# Matching grease and charge on a co-chaperone surface

A protein surface that mixes aromatic rings with charged groups poses a problem for any binder. Greasy side chains are needed to cover the rings, yet each one placed beside a charge may leave that charge without a partner. The worked example here is a 90-residue minibinder against the N-terminal domain-containing co-chaperone DjlA from Sulfurovum sp. FS08-3. Everything below, from the structures to the effects on binding, came from computation and not from experiment, so whether any of these designs binds is unknown.

Target sequence: MEQKIKKSVATILAHIIKVDKRDVAKETPLFCRLMDQDFGCDKGEAEQFLNAIMDEDYDIEEHAALVREALKDDKYTKYKVLDQLNQIICSDAINDKDYEEFLRIREILFPDDQLYCN

Starting binder sequence: GLEERIIRDFERFRKGGGSAEQAEKILESLPEFLDIVSDDPEAKRFVFRLLLLFLNFLKRELKNGKLSKAERELFSQDFDELVEDFLARQ

Modelled complex:
Amino acid sequence: MEQKIKKSVATILAHIIKVDKRDVAKETPLFCRLMDQDFGCDKGEAEQFLNAIMDEDYDIEEHAALVREALKDDKYTKYKVLDQLNQIICSDAINDKDYEEFLRIREILFPDDQLYCN
Amino acid sequence: GLEERIIRDFERFRKGGGSAEQAEKILESLPEFLDIVSDDPEAKRFVFRLLLLFLNFLKRELKNGKLSKAERELFSQDFDELVEDFLARQ
Repeated sequence: MEQKIKKSVATILAHIIKVDKRDVAKETPLFCRLMDQDFGCDKGEAEQFLNAIMDEDYDIEEHAALVREALKDDKYTKYKVLDQLNQIICSDAINDKDYEEFLRIREILFPDDQLYCN
Repeated sequence: GLEERIIRDFERFRKGGGSAEQAEKILESLPEFLDIVSDDPEAKRFVFRLLLLFLNFLKRELKNGKLSKAERELFSQDFDELVEDFLARQ
């Protein structure tokens, strides 16, 4: 579970920092704490993920789909990923891009959730 | 307006004793709420802080079962503080 999903979870969390052009140094402590607490990613490993993600092109929908498939029977951990994403969003000023990307990622993680929004 | 709808939905959740199913239903309505408040940064912040509160509730209920009375009181206090902070900024 852990190694492949760690990169994809790290990418989901870092995505907000990147697209919102937030101060990476300011966000690094929270990012590392969240990755350590819930995914067993030590501080050095988490910092390496964050720095690499800031410098690379990635497909956020591909990463969200990898997390969905890895966690298809683990609703608790999928909500934990959304909770972590929301914590990063709320750690600084919130803008329209944050809302758009949160909803985009949530839709991929929970494709059936729209059934409750009638 | 919209803020009153969100507060009313949370009050119904609180009165019903709160359940994971009720919390999931509130989370499912968030896309509609975020669309409605798209031009109001303070309302957006309020909605996302409320989302954090409900996600923590869901996470805990799914893992450990029903929250204790003390935990529910703290959850309700956190909600009241969010509402008071939001209204003070209007």

On the target, the site is built mostly from helices. Y76, Y79, Y99, F102 and L103 offer aromatic and greasy surface, with I89 and I94 nearby. Around them lie the acids D83, D96, D98 and E100 and the bases K75, K80 and R106. The binder residues discussed below lie on its second and third helices. Each variant was made from the parent sequence, meaning the best-ranked design up to that point.

## L34→R + N56→K

The first variant changed L34 on the binder's helix 2 and N56 on its helix 3. The starting design had no reliably predicted bound arrangement, so no contacts can be assigned to either old residue. The double mutant ranked far higher and became the parent sequence. In its model, R34 lay against the target's E100 and formed a salt bridge with it, while K56 had no lasting contact with the target. The pairing of opposite charges at E100 probably helped, but the two mutations were not separated.

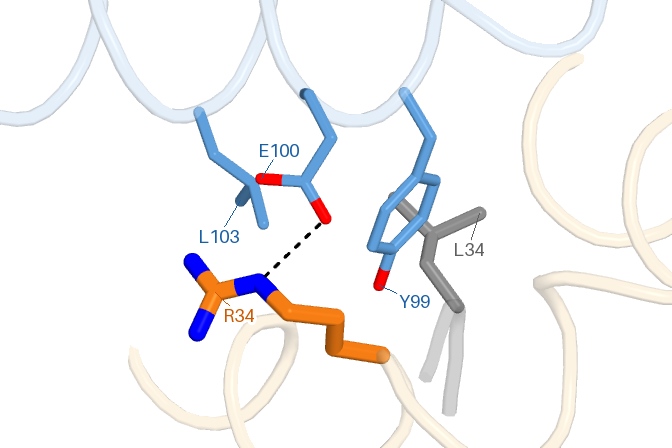
Close-up of L34→R, with the old side chain in gray, the new one in orange and the target's Y99, E100 and L103 in blue. Here and below, any dashes link polar atoms that lie close in one sampled model; the text follows the consensus of the predictions, so the two can differ.

## K59→I

Binder residue K59, on helix 3, sat against the target's Y76, Y79, K80 and D83 and made a salt bridge with D83. This mutation replaced its charged chain with a greasy one. The variant was predicted to boost binding, and it became the new parent sequence. I59 stayed in contact with the same four target residues but gave up the salt bridge. A likely reason is that a nonpolar side chain suits the two tyrosine rings better than a lysine does.

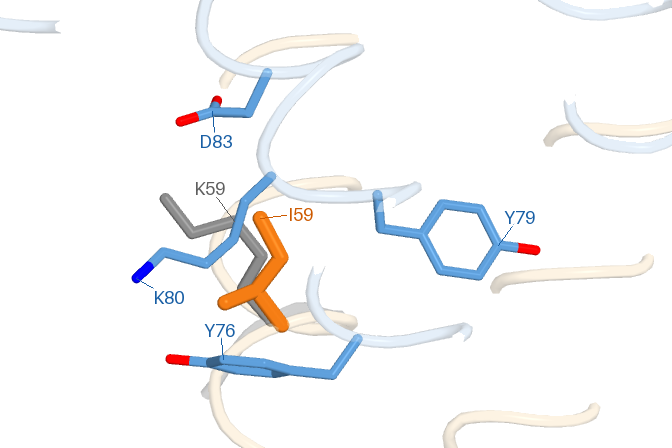
Close-up of K59→I, with the target's Y76, Y79, K80 and D83.

## F48→M + K63→R

Both mutations fell on the binder's helix 3. F48 touched the target's I89, I94, D98, Y99 and F102, and its backbone hydrogen-bonded to N86. K63 rested on Y76. The variant ranked lower, and the parent sequence was kept. M48 held on to the backbone hydrogen bond and most of its neighbors, losing only D98, while R63 still touched Y76 and added a hydrogen bond to it. These contacts do not explain the drop, and the pair leaves open which mutation caused it.

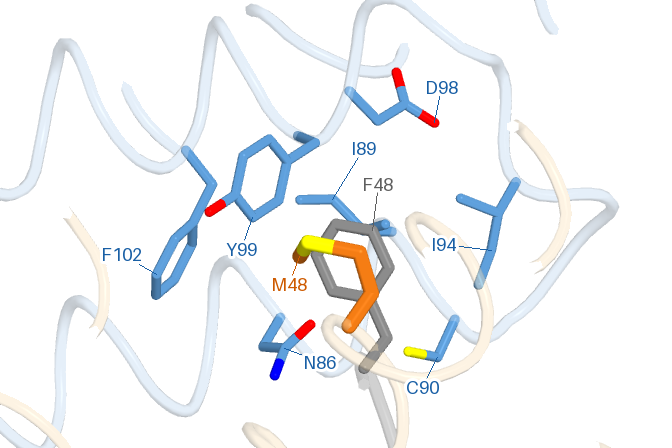
Close-up of F48→M, with the target's N86, I89, C90, I94, D98, Y99 and F102.

## R34→Y + K44→R

In the parent sequence, R34 on helix 2 made its salt bridge with the target's E100, and K44 on helix 3 touched I94 and paired with D96. Here R34 became an uncharged aromatic residue, and K44 became a different base. Binding was predicted to diminish sharply, so the parent sequence did not change. Y34 turned to Y99 and hydrogen-bonded to D96, leaving E100 without its partner; R44 kept the salt bridge with D96 but lost I94. The lost charge pairing at E100 may account for much of the fall, though K44→R could have contributed.

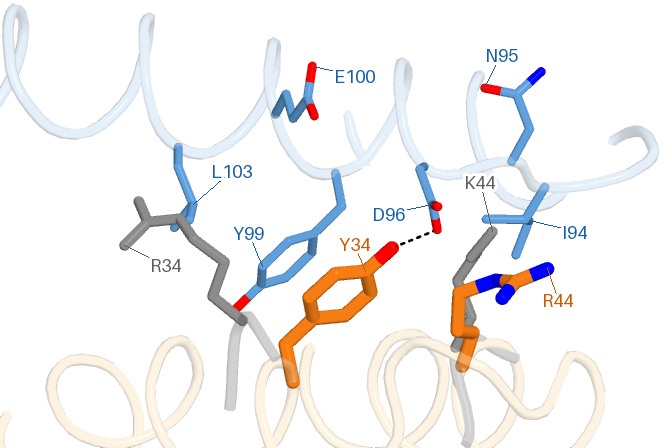
Close-up of R34→Y + K44→R, with the target's I94, N95, D96, Y99, E100 and L103.

## L30→A + L58→M

L30, on the binder's helix 2, touched the target's L103, and its backbone hydrogen-bonded to Y99. L58, on helix 3, lay against Y79. The first mutation shortened a greasy side chain, and the second exchanged one for another. The variant ranked far lower and was not carried forward. The prediction no longer settled on a dependable bound arrangement, so there are no new contacts to compare. Alanine's small size may have left too little greasy surface at position 30, but L58→M cannot be ruled out as a cause.

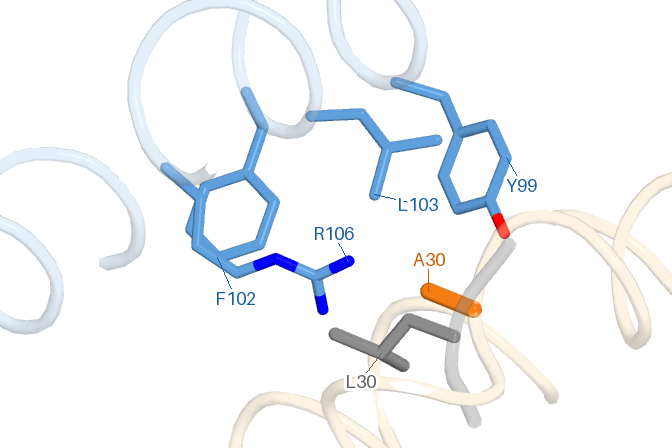
Close-up of L30→A, with the target's Y99, F102, L103 and R106.

## F48→Y

This mutation left the ring of F48 in place and added a hydroxyl group. The parent's phenylalanine sat among the target's I89, I94, D98, Y99 and F102, with its backbone bonded to N86. On its own, the change was predicted to diminish binding by a large margin, and the parent sequence stood. Y48 gained hydrogen bonds to the backbone of D98 and Y99 but lost its contact with F102. The added polarity was probably a poor fit for such a greasy setting, and the new hydrogen bonds did not make up for it.

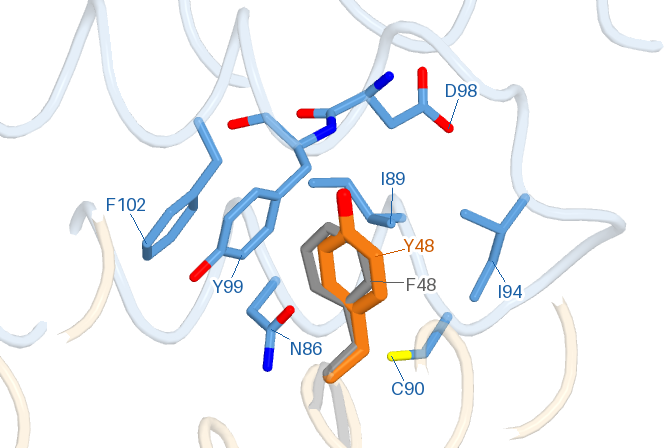
Close-up of F48→Y, with the target's N86, I89, C90, I94, D98, Y99 and F102.

## I59→R + K63→L

These two helix 3 mutations traded character: a greasy residue became charged, and a charged one became greasy. I59 touched the target's Y76, Y79, K80 and D83, and K63 touched Y76. The variant ranked far lower, leaving the parent sequence as it was. R59 kept all four neighbors and gained a salt bridge with D83 and a hydrogen bond to Y76, while L63 kept only a slight contact with Y76. Position 59 again seems to favor a greasy residue over a base, even one that can pair with D83, although K63→L may share the blame.

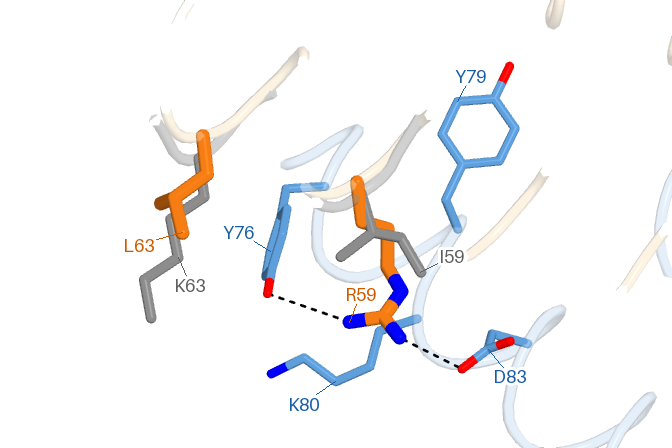
Close-up of I59→R + K63→L, with the target's Y76, Y79, K80 and D83.

## E28→D + L51→D

E28, on the binder's helix 2, made only a faint contact with the target's R106. L51, on helix 3, lay against F102. Both became aspartate. The result was a much lower rank, and the parent sequence was retained. D28 now sat close to the target's D113, an acid facing an acid, and D51 placed a negative charge against the ring of F102. Either change is a plausible cause, and the variant does not tell them apart.

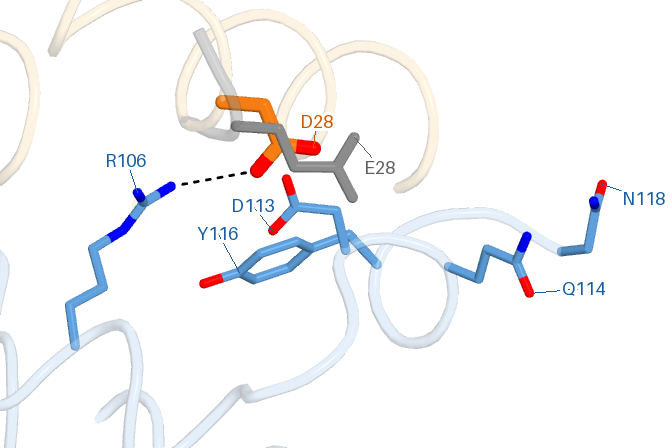
Close-up of E28→D, with the target's R106, D113, Q114, Y116 and N118.

## S38→K

S38, on the binder's helix 2, had no lasting contact with the target. The mutation replaced this small polar residue with a long, positively charged one. It was predicted to boost binding, and the variant became the parent sequence. K38 just reached the target's D96, and the backbone of the neighboring D39 now hydrogen-bonded to the same residue. Attraction between the lysine and this acidic patch is the likely reason, even without a well-formed salt bridge.

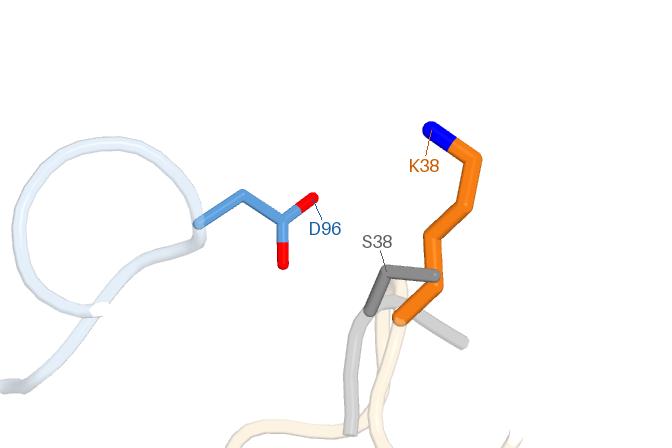
Close-up of S38→K, with the target's D96.

## E24→V + L58→P

E24, on helix 2, was tied to the target by a salt bridge with K75 and a hydrogen bond to Y79. L58, on helix 3, also touched Y79. One mutation removed a charge, and the other put a proline into a helix. The variant ranked far lower and was set aside. The binder was predicted to sit differently on the target, and neither new residue kept a lasting contact. Proline tends to disrupt helices, which may explain the shift, but the loss of E24's charge could also have mattered.

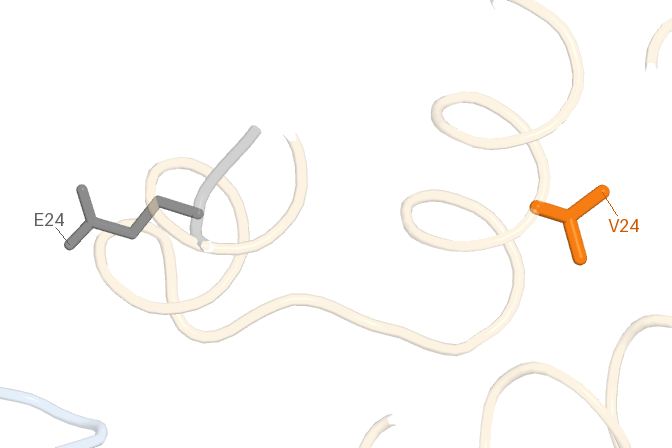
Close-up of E24→V, with the old binder laid onto the new pose; no target residue is close enough to be drawn.

## K44→L + L58→I

In the parent sequence, K44 touched the target's I94, N95, D96 and Y99 and made a salt bridge with D96, while L58 rested on Y79. Both helix 3 positions now received greasy residues. The variant ranked higher and replaced its parent. L44 kept N95, D96 and Y99 but lost I94 and the salt bridge; I58 stayed on Y79. A nonpolar residue at position 44 may suit the ring of Y99, but the gain belongs to the pair, because neither mutation was tested alone.

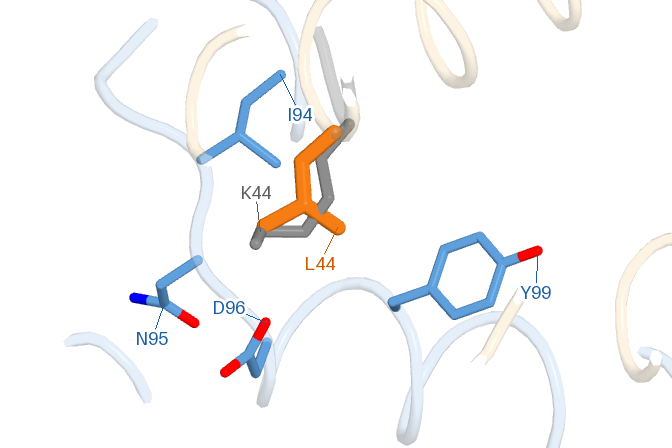
Close-up of K44→L, with the target's I94, N95, D96 and Y99.

## L27→W + P31→K

L27 made slight contact with the target's Y79 and R106, and P31, also on helix 2, lay against L103. The mutations brought in a large aromatic ring and a positive charge. Predicted binding diminished greatly, and the parent sequence was kept. W27 reached Y79, L82, F102 and R106. K31 paired with E107 but lost L103 and came close to R106, a base beside a base. That repulsion may have contributed, as may the loss of E24's bonds to K75 and Y79, which the model also showed.

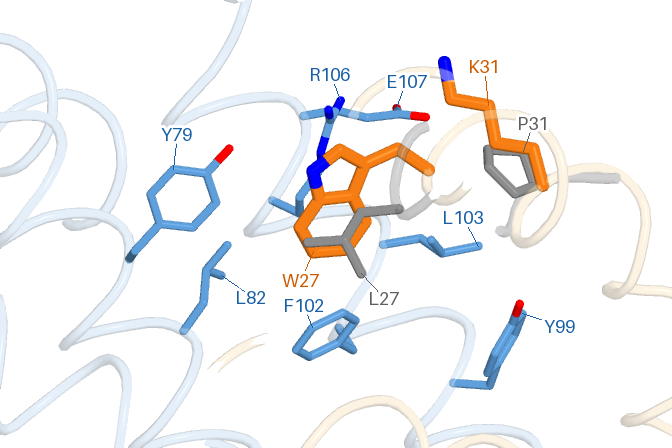
Close-up of L27→W + P31→K, with the target's Y79, L82, Y99, F102, L103, R106 and E107.

## R49→D + L52→G

R49, on the binder's helix 3, only grazed the target's C90, while L52 on the same helix touched N86, Q87 and C90. The first mutation reversed a charge, and the second removed a whole side chain. The variant was predicted to boost binding and became the parent sequence. D49 still only grazed C90, and G52 kept just slight contact with D83 and N86. Elsewhere, R34 gained a salt bridge with D96 and a contact with Y99. The contacts at the mutated positions do not explain the improvement.

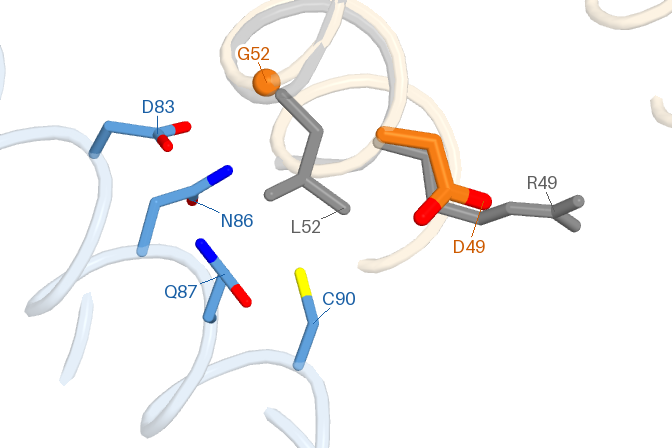
Close-up of R49→D + L52→G, with the target's D83, N86, Q87 and C90.

## L27→W

This variant made the tryptophan mutation alone. In the parent sequence, L27's only notable link to the target was a hydrogen bond from its backbone to R106. The rank was essentially unchanged, and the parent sequence stayed. W27 kept that bond and spread over Y79, L82, R106, F110 and L115, while E24 lost its bonds to K75 and Y79. The gain in aromatic contact may have been offset by that loss. The large drop seen earlier with P31→K therefore points toward the lysine, though the two parents differed.

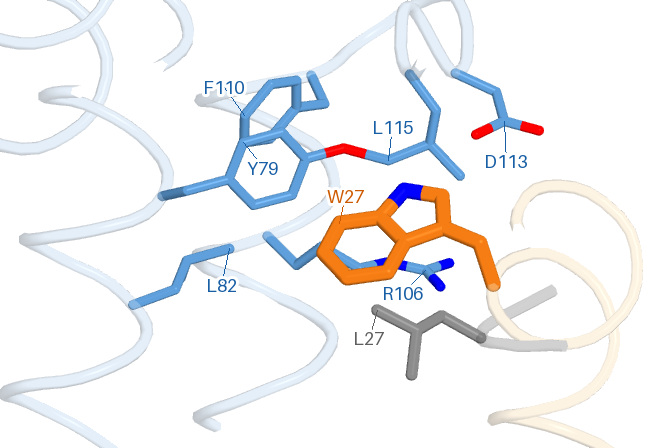
Close-up of L27→W, with the target's Y79, L82, R106, F110, D113 and L115.

## F48→M

Here the methionine mutation was made without a partner. F48 touched the target's I89, I94, Y99 and F102, with its backbone bonded to N86. The variant ranked about level with its parent, which was not replaced. M48 reproduced every one of those contacts, although R34 lost its salt bridge with D96. Methionine is also nonpolar, which probably explains why it was tolerated where tyrosine was not.

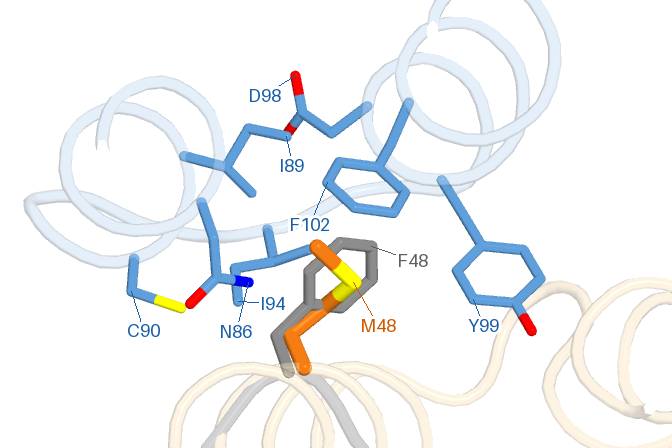
Close-up of F48→M, with the target's N86, I89, C90, I94, D98, Y99 and F102.

## F48→M + R60→N

The same methionine was now joined by a mutation at R60, a helix 3 residue with no lasting contact with the target. F48's contacts were those just described. Predicted binding again showed no real change, and the parent sequence remained in place. M48 kept its neighbors, and N60 touched the target no more than R60 had. Swapping one polar residue for another away from the interface would be expected to matter little.

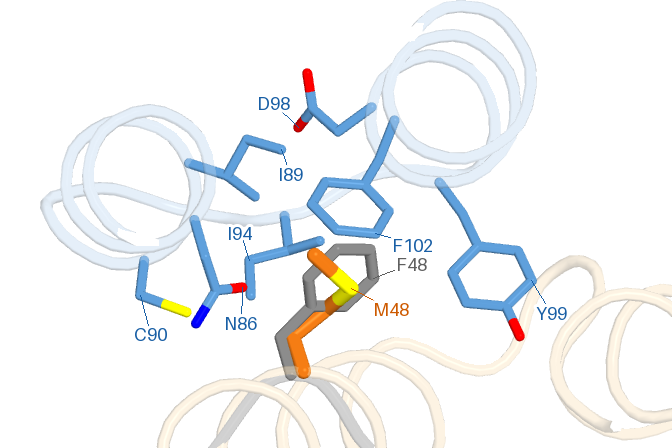
Close-up of F48→M, with the target's N86, I89, C90, I94, D98, Y99 and F102.

## The best design

The highest-ranked sequence was the variant carrying R49→D + L52→G, together with the earlier L34→R, N56→K, K59→I, S38→K, K44→L and L58→I. It ranked far above the starting design and had a confidently predicted interface.

Final binder sequence: GLEERIIRDFERFRKGGGSAEQAEKILESLPEFRDIVKDDPEALRFVFDLLGLFLKFIIRELKNGKLSKAERELFSQDFDELVEDFLARQ

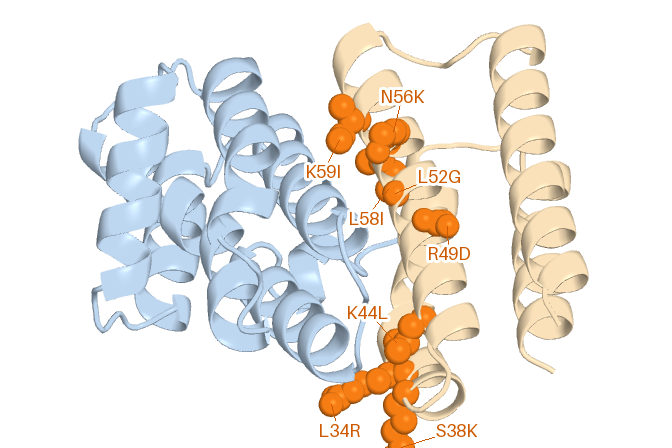
The whole final complex, with the target in pale blue, the binder in pale orange and the side chains that differ from the start as orange spheres.

## What this target wants from a binder

The predictions favor a greasy face on the binder's helix 3. Position 59 has the clearest case: isoleucine ranked above lysine, and a variant with arginine there fell far, even though both bases could pair with the target's D83. Position 48, set among I89, I94, Y99 and F102, accepted phenylalanine or methionine about equally in the later parent, but not tyrosine. L44 and I58 appear to suit Y99 and Y79, though they arrived together. L51, against F102, is probably best left nonpolar.

On helix 2, the predictions favor charges matched to the target's own: R34 facing E100 and D96, K38 near D96, and E24 bonded to K75 and Y79. Of these, only K38 was tested by itself. L30 and P31 appear to work best as they are, beside Y99 and L103. A larger ring at position 27 brought no gain.

The predictions advise against polar groups in the greasy center, a base near R106, an acid near D113 and a proline within helix 3, with the reservation that the last three were seen only in double mutants. The benefit of R49→D + L52→G remains unexplained. R45, which bonds to the backbone of C90 and D92, was never varied, nor were V37, V47, L55 and L62, so their importance is inferred from contacts alone.